The target was a GW domain-containing protein from Enterobacterales, possibly a single domain of it, and the binder was a 63-residue miniprotein.

Target sequence: MSFAASPEQCYSYFTELVRSSSYPFNEWNVKPKEVNLMIDDDNDSIIRAKLVIDTNGTGTIGWVLFKKSKAELFDITVDPKKPIKLSYNNEYNKAQIYCLSGEVVYQVRSKKRVYFFDKSNSGMKKTKAFIVNGDYVQRLETQGNYTKVIYQTKSGGKVTGWVELASLSQIDFKNNW

Starting binder: MSEEEIEVEFEIKGKRLRLEGTLSDRTKRLIRKQAEKYEEGELTELQIERLKKVIEANGFEEV

Predicted starting complex, target first:
Amino acid sequence: MSFAASPEQCYSYFTELVRSSSYPFNEWNVKPKEVNLMIDDDNDSIIRAKLVIDTNGTGTIGWVLFKKSKAELFDITVDPKKPIKLSYNNEYNKAQIYCLSGEVVYQVRSKKRVYFFDKSNSGMKKTKAFIVNGDYVQRLETQGNYTKVIYQTKSGGKVTGWVELASLSQIDFKNNW
Amino acid sequence: MSEEEIEVEFEIKGKRLRLEGTLSDRTKRLIRKQAEKYEEGELTELQIERLKKVIEANGFEEV
């Protein structure tokens, strides 16, 4: 079911996306982790959010706009008609997309390459395809020491296969309101 | 204290500002510190514009 993870749960990934951005948090002498979001609008095209530093949702220090089609983040604090493009860590955008799809999100945590295996009647056969530390994957199923995952490549393709479960860590980017 | 007694006043370029809403003491201090930098000429034009928008967003008004 696509609503297994509520939109509120997935906003924690968007919060981390904004915290990772080039928004000038240090101008206000605040650490990114101290900044929370109040979502003003979330529709098919955009997410617009207020940046707040008080636990009760006050203490506004700015606004951001996320354009979903191109996955672009903007600082719109000064003038929404002249947005300032922000950089951010794209892995949080991938995690948010996986969360909204209702998938369990894992991140590869390994100092070495994590190879895909093909499961057959004769056991697990190692392939040449691999993922590395920091990559995000969607979990499909787990059997013993292996979990079947989907990895989305930069070219937009998908690789499905089994990887060692011990190489994965479940990611929880919960909002800390 | 009362909301009237919590009224926060500070001055920017000769203009007296007061708080109309509720903010934490921390947020008030952060805004006041940024206003002090503005008074000292330490902010860029973009930072000044952002400060003005933030002051408005948090309920400060010129008196």

The target's site combined exposed hydrophobic side chains (Trp28, Ile53, Ile61, Trp63, Val78, Ile84) with acidic ones (Glu27, Glu34, Asp54, Asp75) and a loop through Thr58, Gly59 and Thr60. Two binder helices lay against it. All structures and binding effects here were model predictions, and experiments might show otherwise. Each round altered the working design, the best binder found up to that point.

## Round 1: binder Glu40 and Lys52

The p.Glu40Lys/p.Lys52Ile variant was predicted to bind more tightly than the starting binder and became the working design. Neither position, in helices 1 and 2 respectively, touched the target steadily before or after. Binder Leu30 gained packing against target Val30, while binder Ser24 and Thr27 lost some contact. These shifts did not clearly explain the gain.

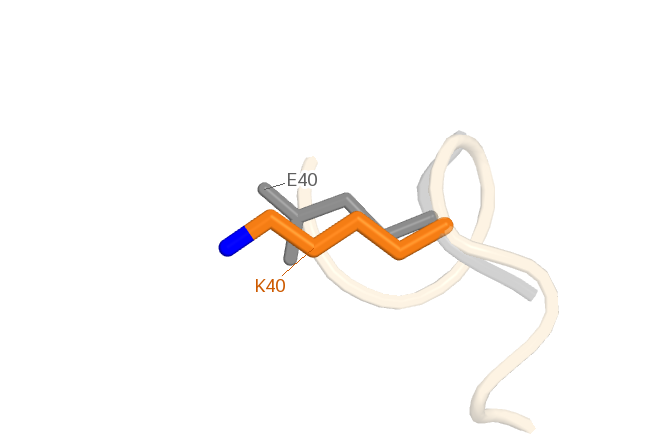
Close-up of p.Glu40Lys, old side chain gray and new orange, with no target residue (blue in other close-ups) near enough to draw. The close-ups each come from a single predicted structure, whose polar contacts are dashed; the description keeps to bonds found in a majority of the models.

## Round 2: binder Glu49 and Leu51

In the model, p.Glu49Ile/p.Leu51Glu looked like a large step backward, with no reliable placement on the target. In helix 2, Glu49 had rested against target Val78 and Leu51 against target Trp28. Putting a carboxylate against that aromatic ring was plausibly costly, although neither change was tested alone.

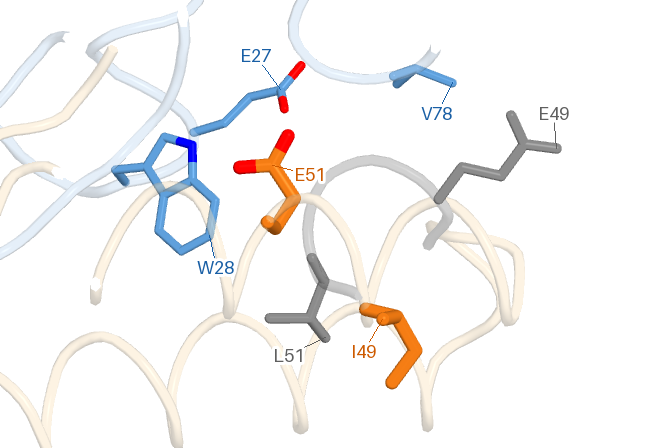
The p.Glu49Ile/p.Leu51Glu variant laid onto the earlier pose, with target Glu27, Trp28 and Val78.

## Round 3: binder Arg26 and Leu51

When p.Arg26Gln/p.Leu51Ile was modeled, the complex was destabilized. Arg26, in helix 1, had formed a salt bridge with target Glu34 and leaned on target Ile53; neutral glutamine only grazed Glu34. Ile51 still met target Trp28, so the lost charge pair seemed the likelier cause.

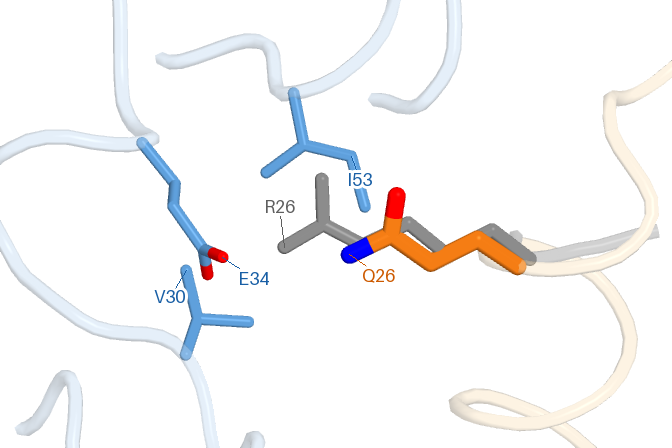
Close-up of p.Arg26Gln with target Val30, Glu34 and Ile53.

## Round 4: binder Lys33 and Arg50

The p.Lys33Asp/p.Arg50Ile variant was predicted to bind far less tightly, and its position became uncertain. Lys33 had only brushed target Asn29, but Arg50, in helix 2, had bridged target Glu27 and Asp75 while lying against target Trp28 and Thr77. Isoleucine had neither the charge nor the reach for that role, making it the main suspect.

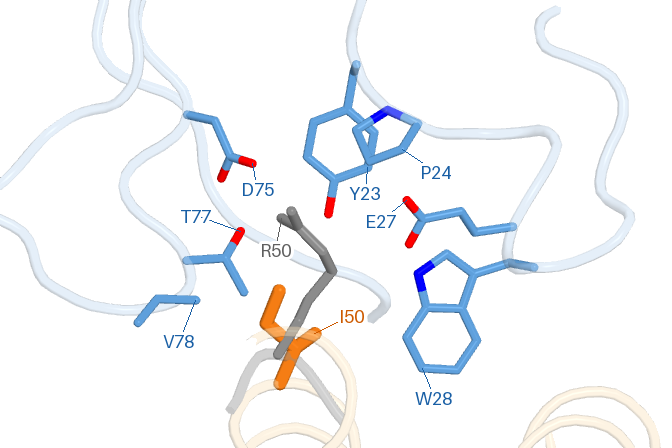
The p.Arg50Ile change laid onto the earlier pose, with target residues including Glu27, Trp28, Asp75 and Thr77.

## Round 5: binder Thr27, Gln34 and Asn58

As computed, p.Thr27Asn/p.Gln34Met/p.Asn58Asp looked like a setback. Asn27 kept the hydrogen bond to target Asp54, and Met34 stayed on target Trp28. At the end of helix 2, Asp58 kept a hydrogen bond to the backbone of target Thr60 and added one to its side chain, but lost that to target Gly59. Extra negative charge may have suited this acidic site poorly, though the contacts singled out no cause.

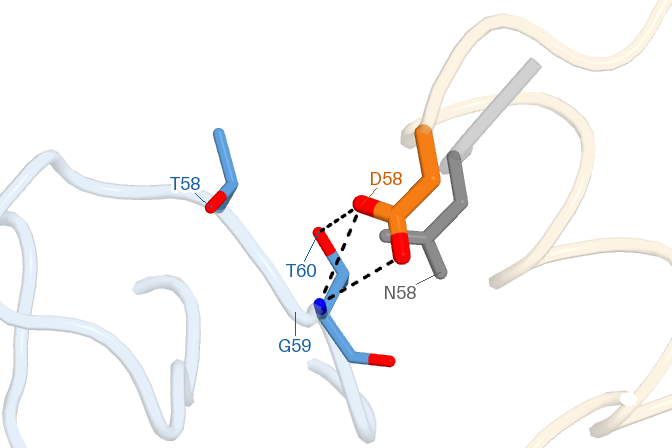
Close-up of p.Asn58Asp with target Thr58, Gly59 and Thr60.

## Round 6: binder Arg50 and Asn58

Modeling p.Arg50Ile/p.Asn58Arg greatly destabilized the complex and left no dependable binding arrangement. It removed both the arginine that paired with target Glu27 and Asp75 and the asparagine that bonded to the target's loop backbone. Sharing Ile50 with round 4 strengthened the case that Arg50 was an anchor.

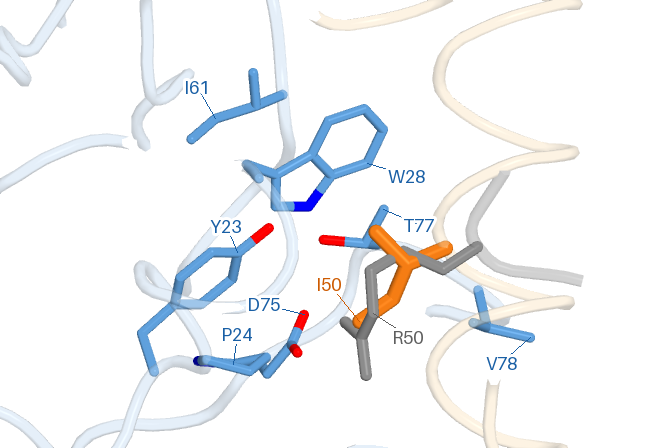
Close-up of p.Arg50Ile with target residues including Trp28, Asp75 and Thr77.

## Round 7: binder Lys53, Ala57 and Asn58

The p.Lys53Ser/p.Ala57Gln/p.Asn58Lys variant was expected to bind less tightly. Ser53 gained a backbone hydrogen bond at target Thr77 but no longer reached target Val78. Ala57 had fitted against target Thr60 and Trp63, whereas glutamine just skimmed Trp63, and Lys58 made no lasting contact. The new bond apparently could not offset these losses along helix 2.

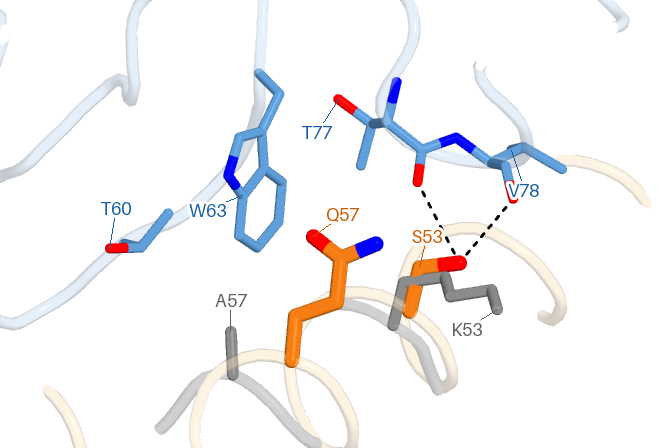
Close-up of p.Lys53Ser/p.Ala57Gln with target Thr60, Trp63, Thr77 and Val78.

## Round 8: binder Arg26 and Leu46

By prediction, p.Arg26Lys/p.Leu46Asn looked like a wash and was not kept. Lys26 preserved the contacts with target Glu34 and Ile53, suggesting that either positive side chain could serve. Asn46 gave up most of leucine's packing on target Val78 and Ile84. Binder Arg50 traded its bridge to target Glu27 for hydrogen bonds to target Tyr23 and Thr77, which perhaps compensated.

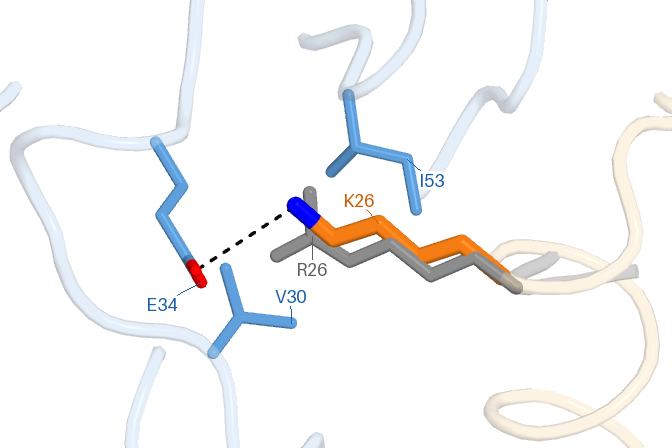
Close-up of p.Arg26Lys with target Val30, Glu34 and Ile53.

## Round 9: binder Lys37, Gln47 and Lys53

When p.Lys37Leu/p.Gln47Asn/p.Lys53Arg was modeled, stability was about unchanged, so the working design stayed. Position 37 remained out of steady contact, Asn47 still hydrogen-bonded to target Glu27, and Arg53 bonded to the backbone of target Thr77 and Val78. Lost packing on Val78 and a broken bridge from binder Arg50 to Glu27 may have canceled any benefit.

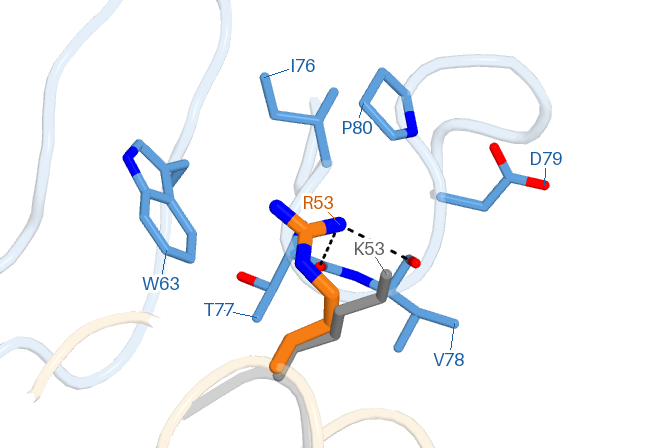
Close-up of p.Lys53Arg with target residues including Trp63, Thr77 and Val78.

## Round 10: binder Leu30 and Val54

The p.Leu30Trp/p.Val54Ala variant was predicted to bind much more weakly. Trp30, in helix 1, extended leucine's contacts to target Trp28 and Ile61. Those were the residues Val54 had covered from helix 2, and the smaller alanine largely withdrew. Binder Arg50 also lost its bridge to target Glu27. Bulk from one helix seemingly could not replace a close fit from the other.

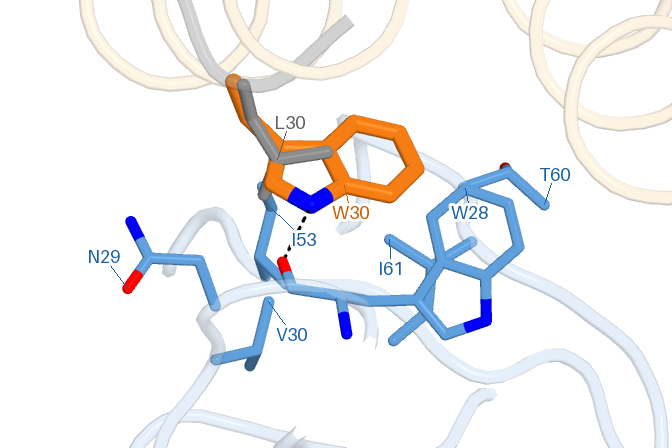
Close-up of p.Leu30Trp with target residues including Trp28, Val30, Ile53 and Ile61.

## Round 11: binder Arg26 and Ala57

In the calculations, p.Arg26Glu/p.Ala57Arg looked like a major step backward. Glu26 lost the salt bridge to target Glu34 and sat near target Asp54, where like charges would repel. Arg57 still touched target Trp63 but left target Thr60. With rounds 3 and 8, this suggested a preference for positive charge at binder position 26.

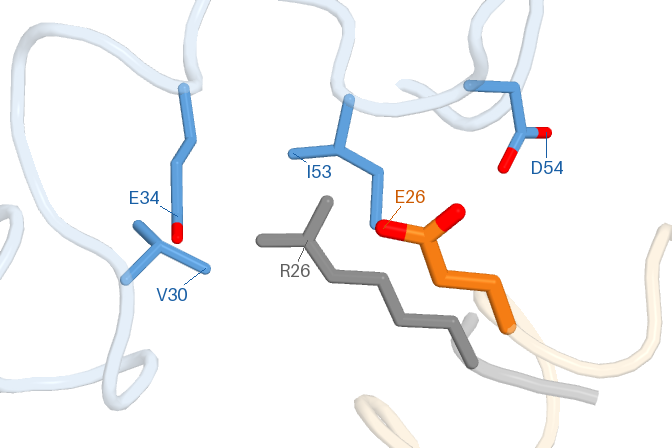
Close-up of p.Arg26Glu with target Val30, Glu34, Ile53 and Asp54.

## Round 12: binder Gly21, Arg32 and Lys33

When p.Gly21Arg/p.Arg32Gln/p.Lys33Arg was modeled, the complex was stabilized, and this became the working design. Loop position 21 and helix 1 position 32 stayed out of steady contact, while Arg33, like lysine, only grazed target Asn29. The contacts offered no explanation. As in round 1, net charge became more positive, which might have suited the acidic site.

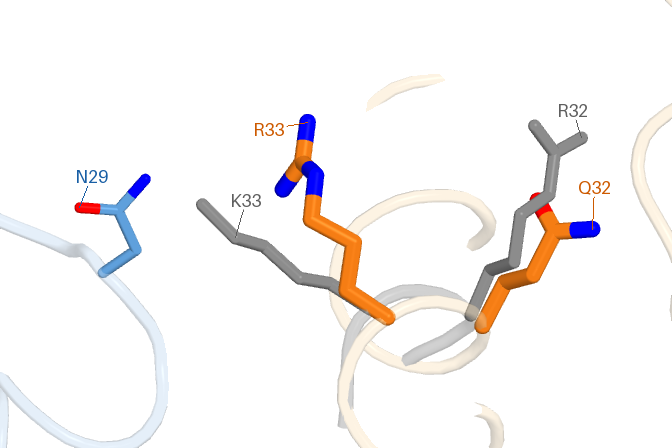
Close-up of p.Arg32Gln/p.Lys33Arg with target Asn29.

## Round 13: binder Lys53 and Val54

The p.Lys53Tyr/p.Val54Ile variant was predicted to bind far less tightly. Tyrosine lost lysine's packing along target Thr77 and Val78. Ile54 kept target Trp28 and Ile61 and also reached target Thr60 and Thr77, while binder Arg50 lost target Glu27. Alongside round 10, this hinted that valine's size fitted well, though neither replacement was isolated.

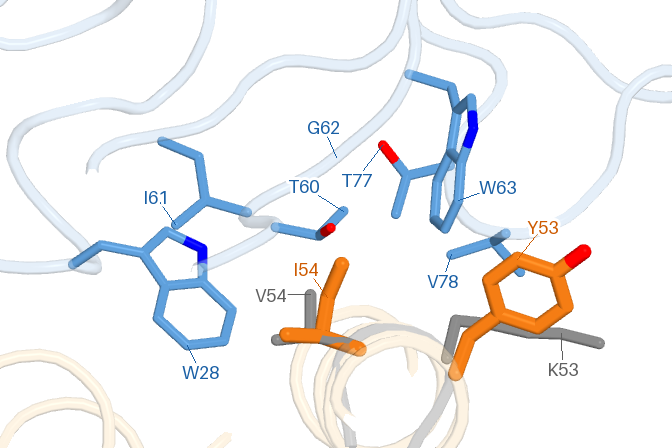
Close-up of p.Lys53Tyr/p.Val54Ile with target residues including Trp28, Ile61, Thr77 and Val78.

## Round 14: binder Glu4 and Gln34

As modeled, p.Glu4Arg/p.Gln34Leu looked like a severe setback. Loop position 4 had no steady target contact either way, and Leu34 lay against target Trp28 as glutamine had. The contacts left the loss unexplained, but added positive charge was evidently no guarantee of improvement.

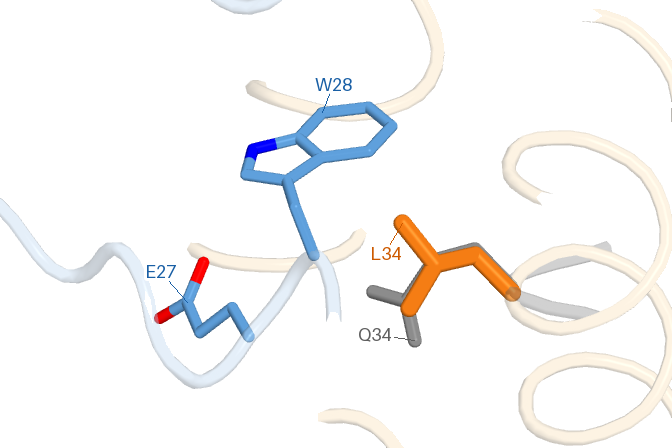
Close-up of p.Gln34Leu with target Glu27 and Trp28.

## Round 15: binder Gln47, Arg50 and Asn58

Modeling p.Gln47Arg/p.Arg50Gln/p.Asn58Tyr strongly destabilized the complex. Gln50 lost the salt bridges to target Glu27 and Asp75. Arg47 reached the backbone of Glu27 but restored neither bridge, and Tyr58 kept asparagine's loop contacts. An arginine one helical turn away apparently could not substitute for Arg50.

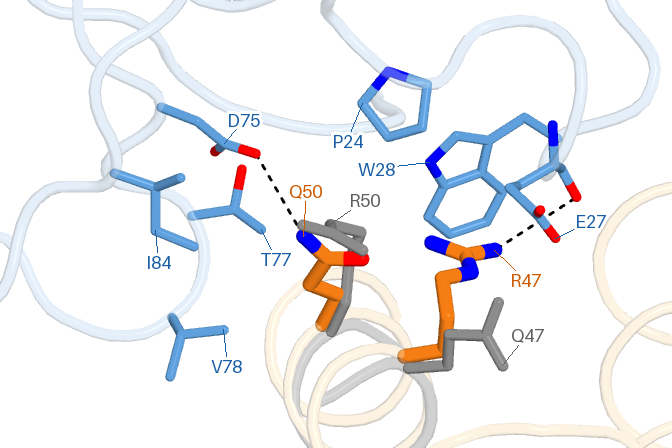
Close-up of p.Gln47Arg/p.Arg50Gln with target residues including Glu27, Trp28 and Asp75.

## Round 16: binder Leu23, Arg50 and Lys53

The p.Leu23Met/p.Arg50Lys/p.Lys53Glu variant was expected to bind much more weakly. Met23 lost a faint contact with the target's loop. Lys50 held target Asp75 but not target Glu27 or Trp28, and Glu53 lost target Val78. Lysine probably could not match arginine's broad guanidinium group, although the charge reversal at position 53 may have contributed.

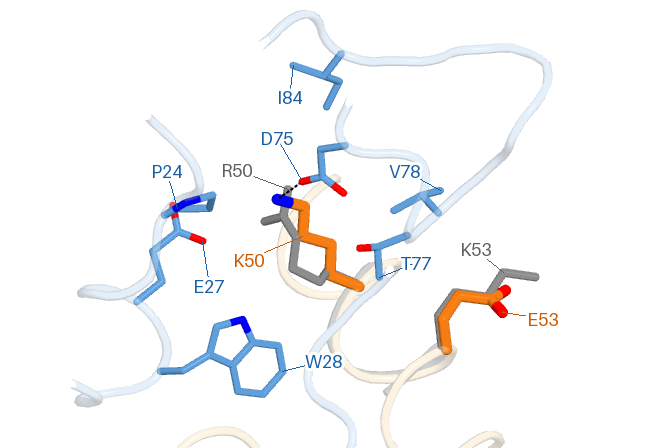
Close-up of p.Arg50Lys/p.Lys53Glu with target residues including Glu27, Trp28, Asp75 and Val78.

## Round 17: binder Ile31 and Leu46

In the model, p.Ile31Lys/p.Leu46Tyr looked like a large step backward, with no trustworthy docking position. Leu46 had nestled against target Val78 and Ile84, where tyrosine may have been too bulky. Ile31 had only brushed target Trp28, but lysine there might have disturbed the binder's own fold.

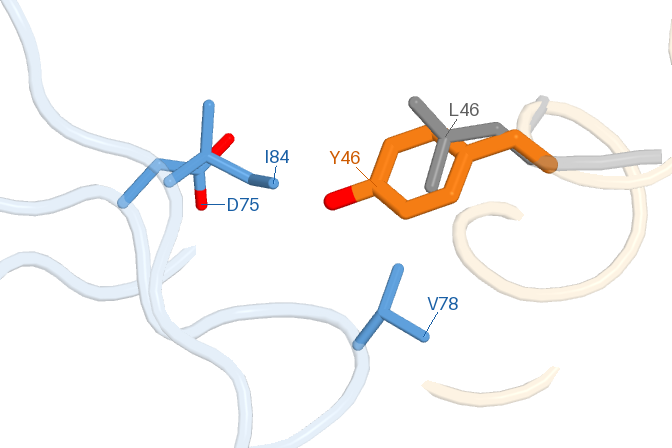
Close-up of p.Leu46Tyr with target Asp75, Val78 and Ile84.

## Round 18: binder Thr27, Lys53 and Asn58

When p.Thr27Lys/p.Lys53Arg/p.Asn58Tyr was modeled, the complex was greatly destabilized. Lys27 gained a salt bridge to target Asp54, Arg53 bonded to the backbone of target Val78, and Tyr58 kept the loop contacts. However, binder Ser24 lost target Asp54 and binder Ala57 lost target Thr60, as it also had with Tyr58 in round 15. The larger side chains may have disturbed the fit around this loop.

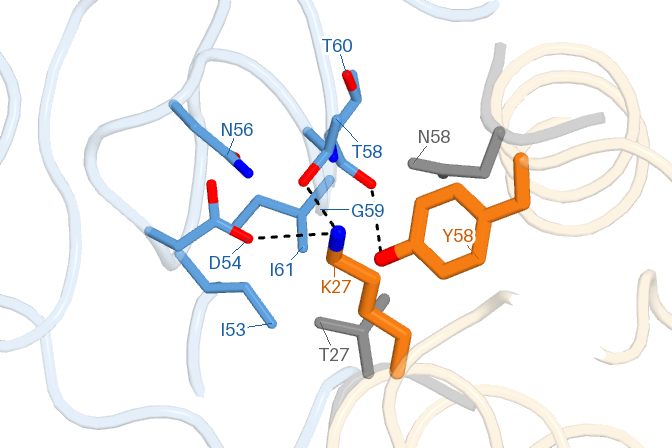
Close-up of p.Thr27Lys/p.Asn58Tyr with target residues including Asp54, Thr58, Gly59 and Thr60.

## What the target wanted from a binder

The best design came from round 12 and carried p.Gly21Arg/p.Arg32Gln/p.Lys33Arg/p.Glu40Lys/p.Lys52Ile. It was predicted to bind far better than the start, with a confidently modeled interface, although none of its changed residues made substantial target contact.

Final binder: MSEEEIEVEFEIKGKRLRLERTLSDRTKRLIQRQAEKYEKGELTELQIERLIKVIEANGFEEV

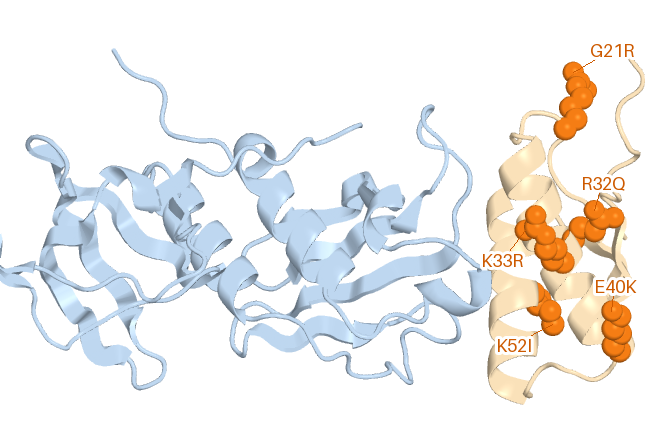
The final complex, target pale blue and binder pale orange, with side chains differing from the start as orange spheres.

Because changes always came in groups, preferences at single positions remained inferences. The predictions favored binder Arg50 between target Glu27 and Asp75, and arginine or lysine at binder position 26 facing target Glu34. They favored aliphatic Leu51 and Val54 against target Trp28, small Ala57 beside target Trp63, and a long positive side chain at binder position 53 along target Thr77 and Val78. Compact polar Ser24, Thr27 and Asn58 suited target Asp54 and the neighboring loop, while binder position 46 appeared to accept leucine or asparagine.

The predictions disfavored replacing binder Arg50, introducing acidic residues at the interface, and putting bulky aromatics at binder positions 30, 46, 53 or 58, even where these brought new contacts.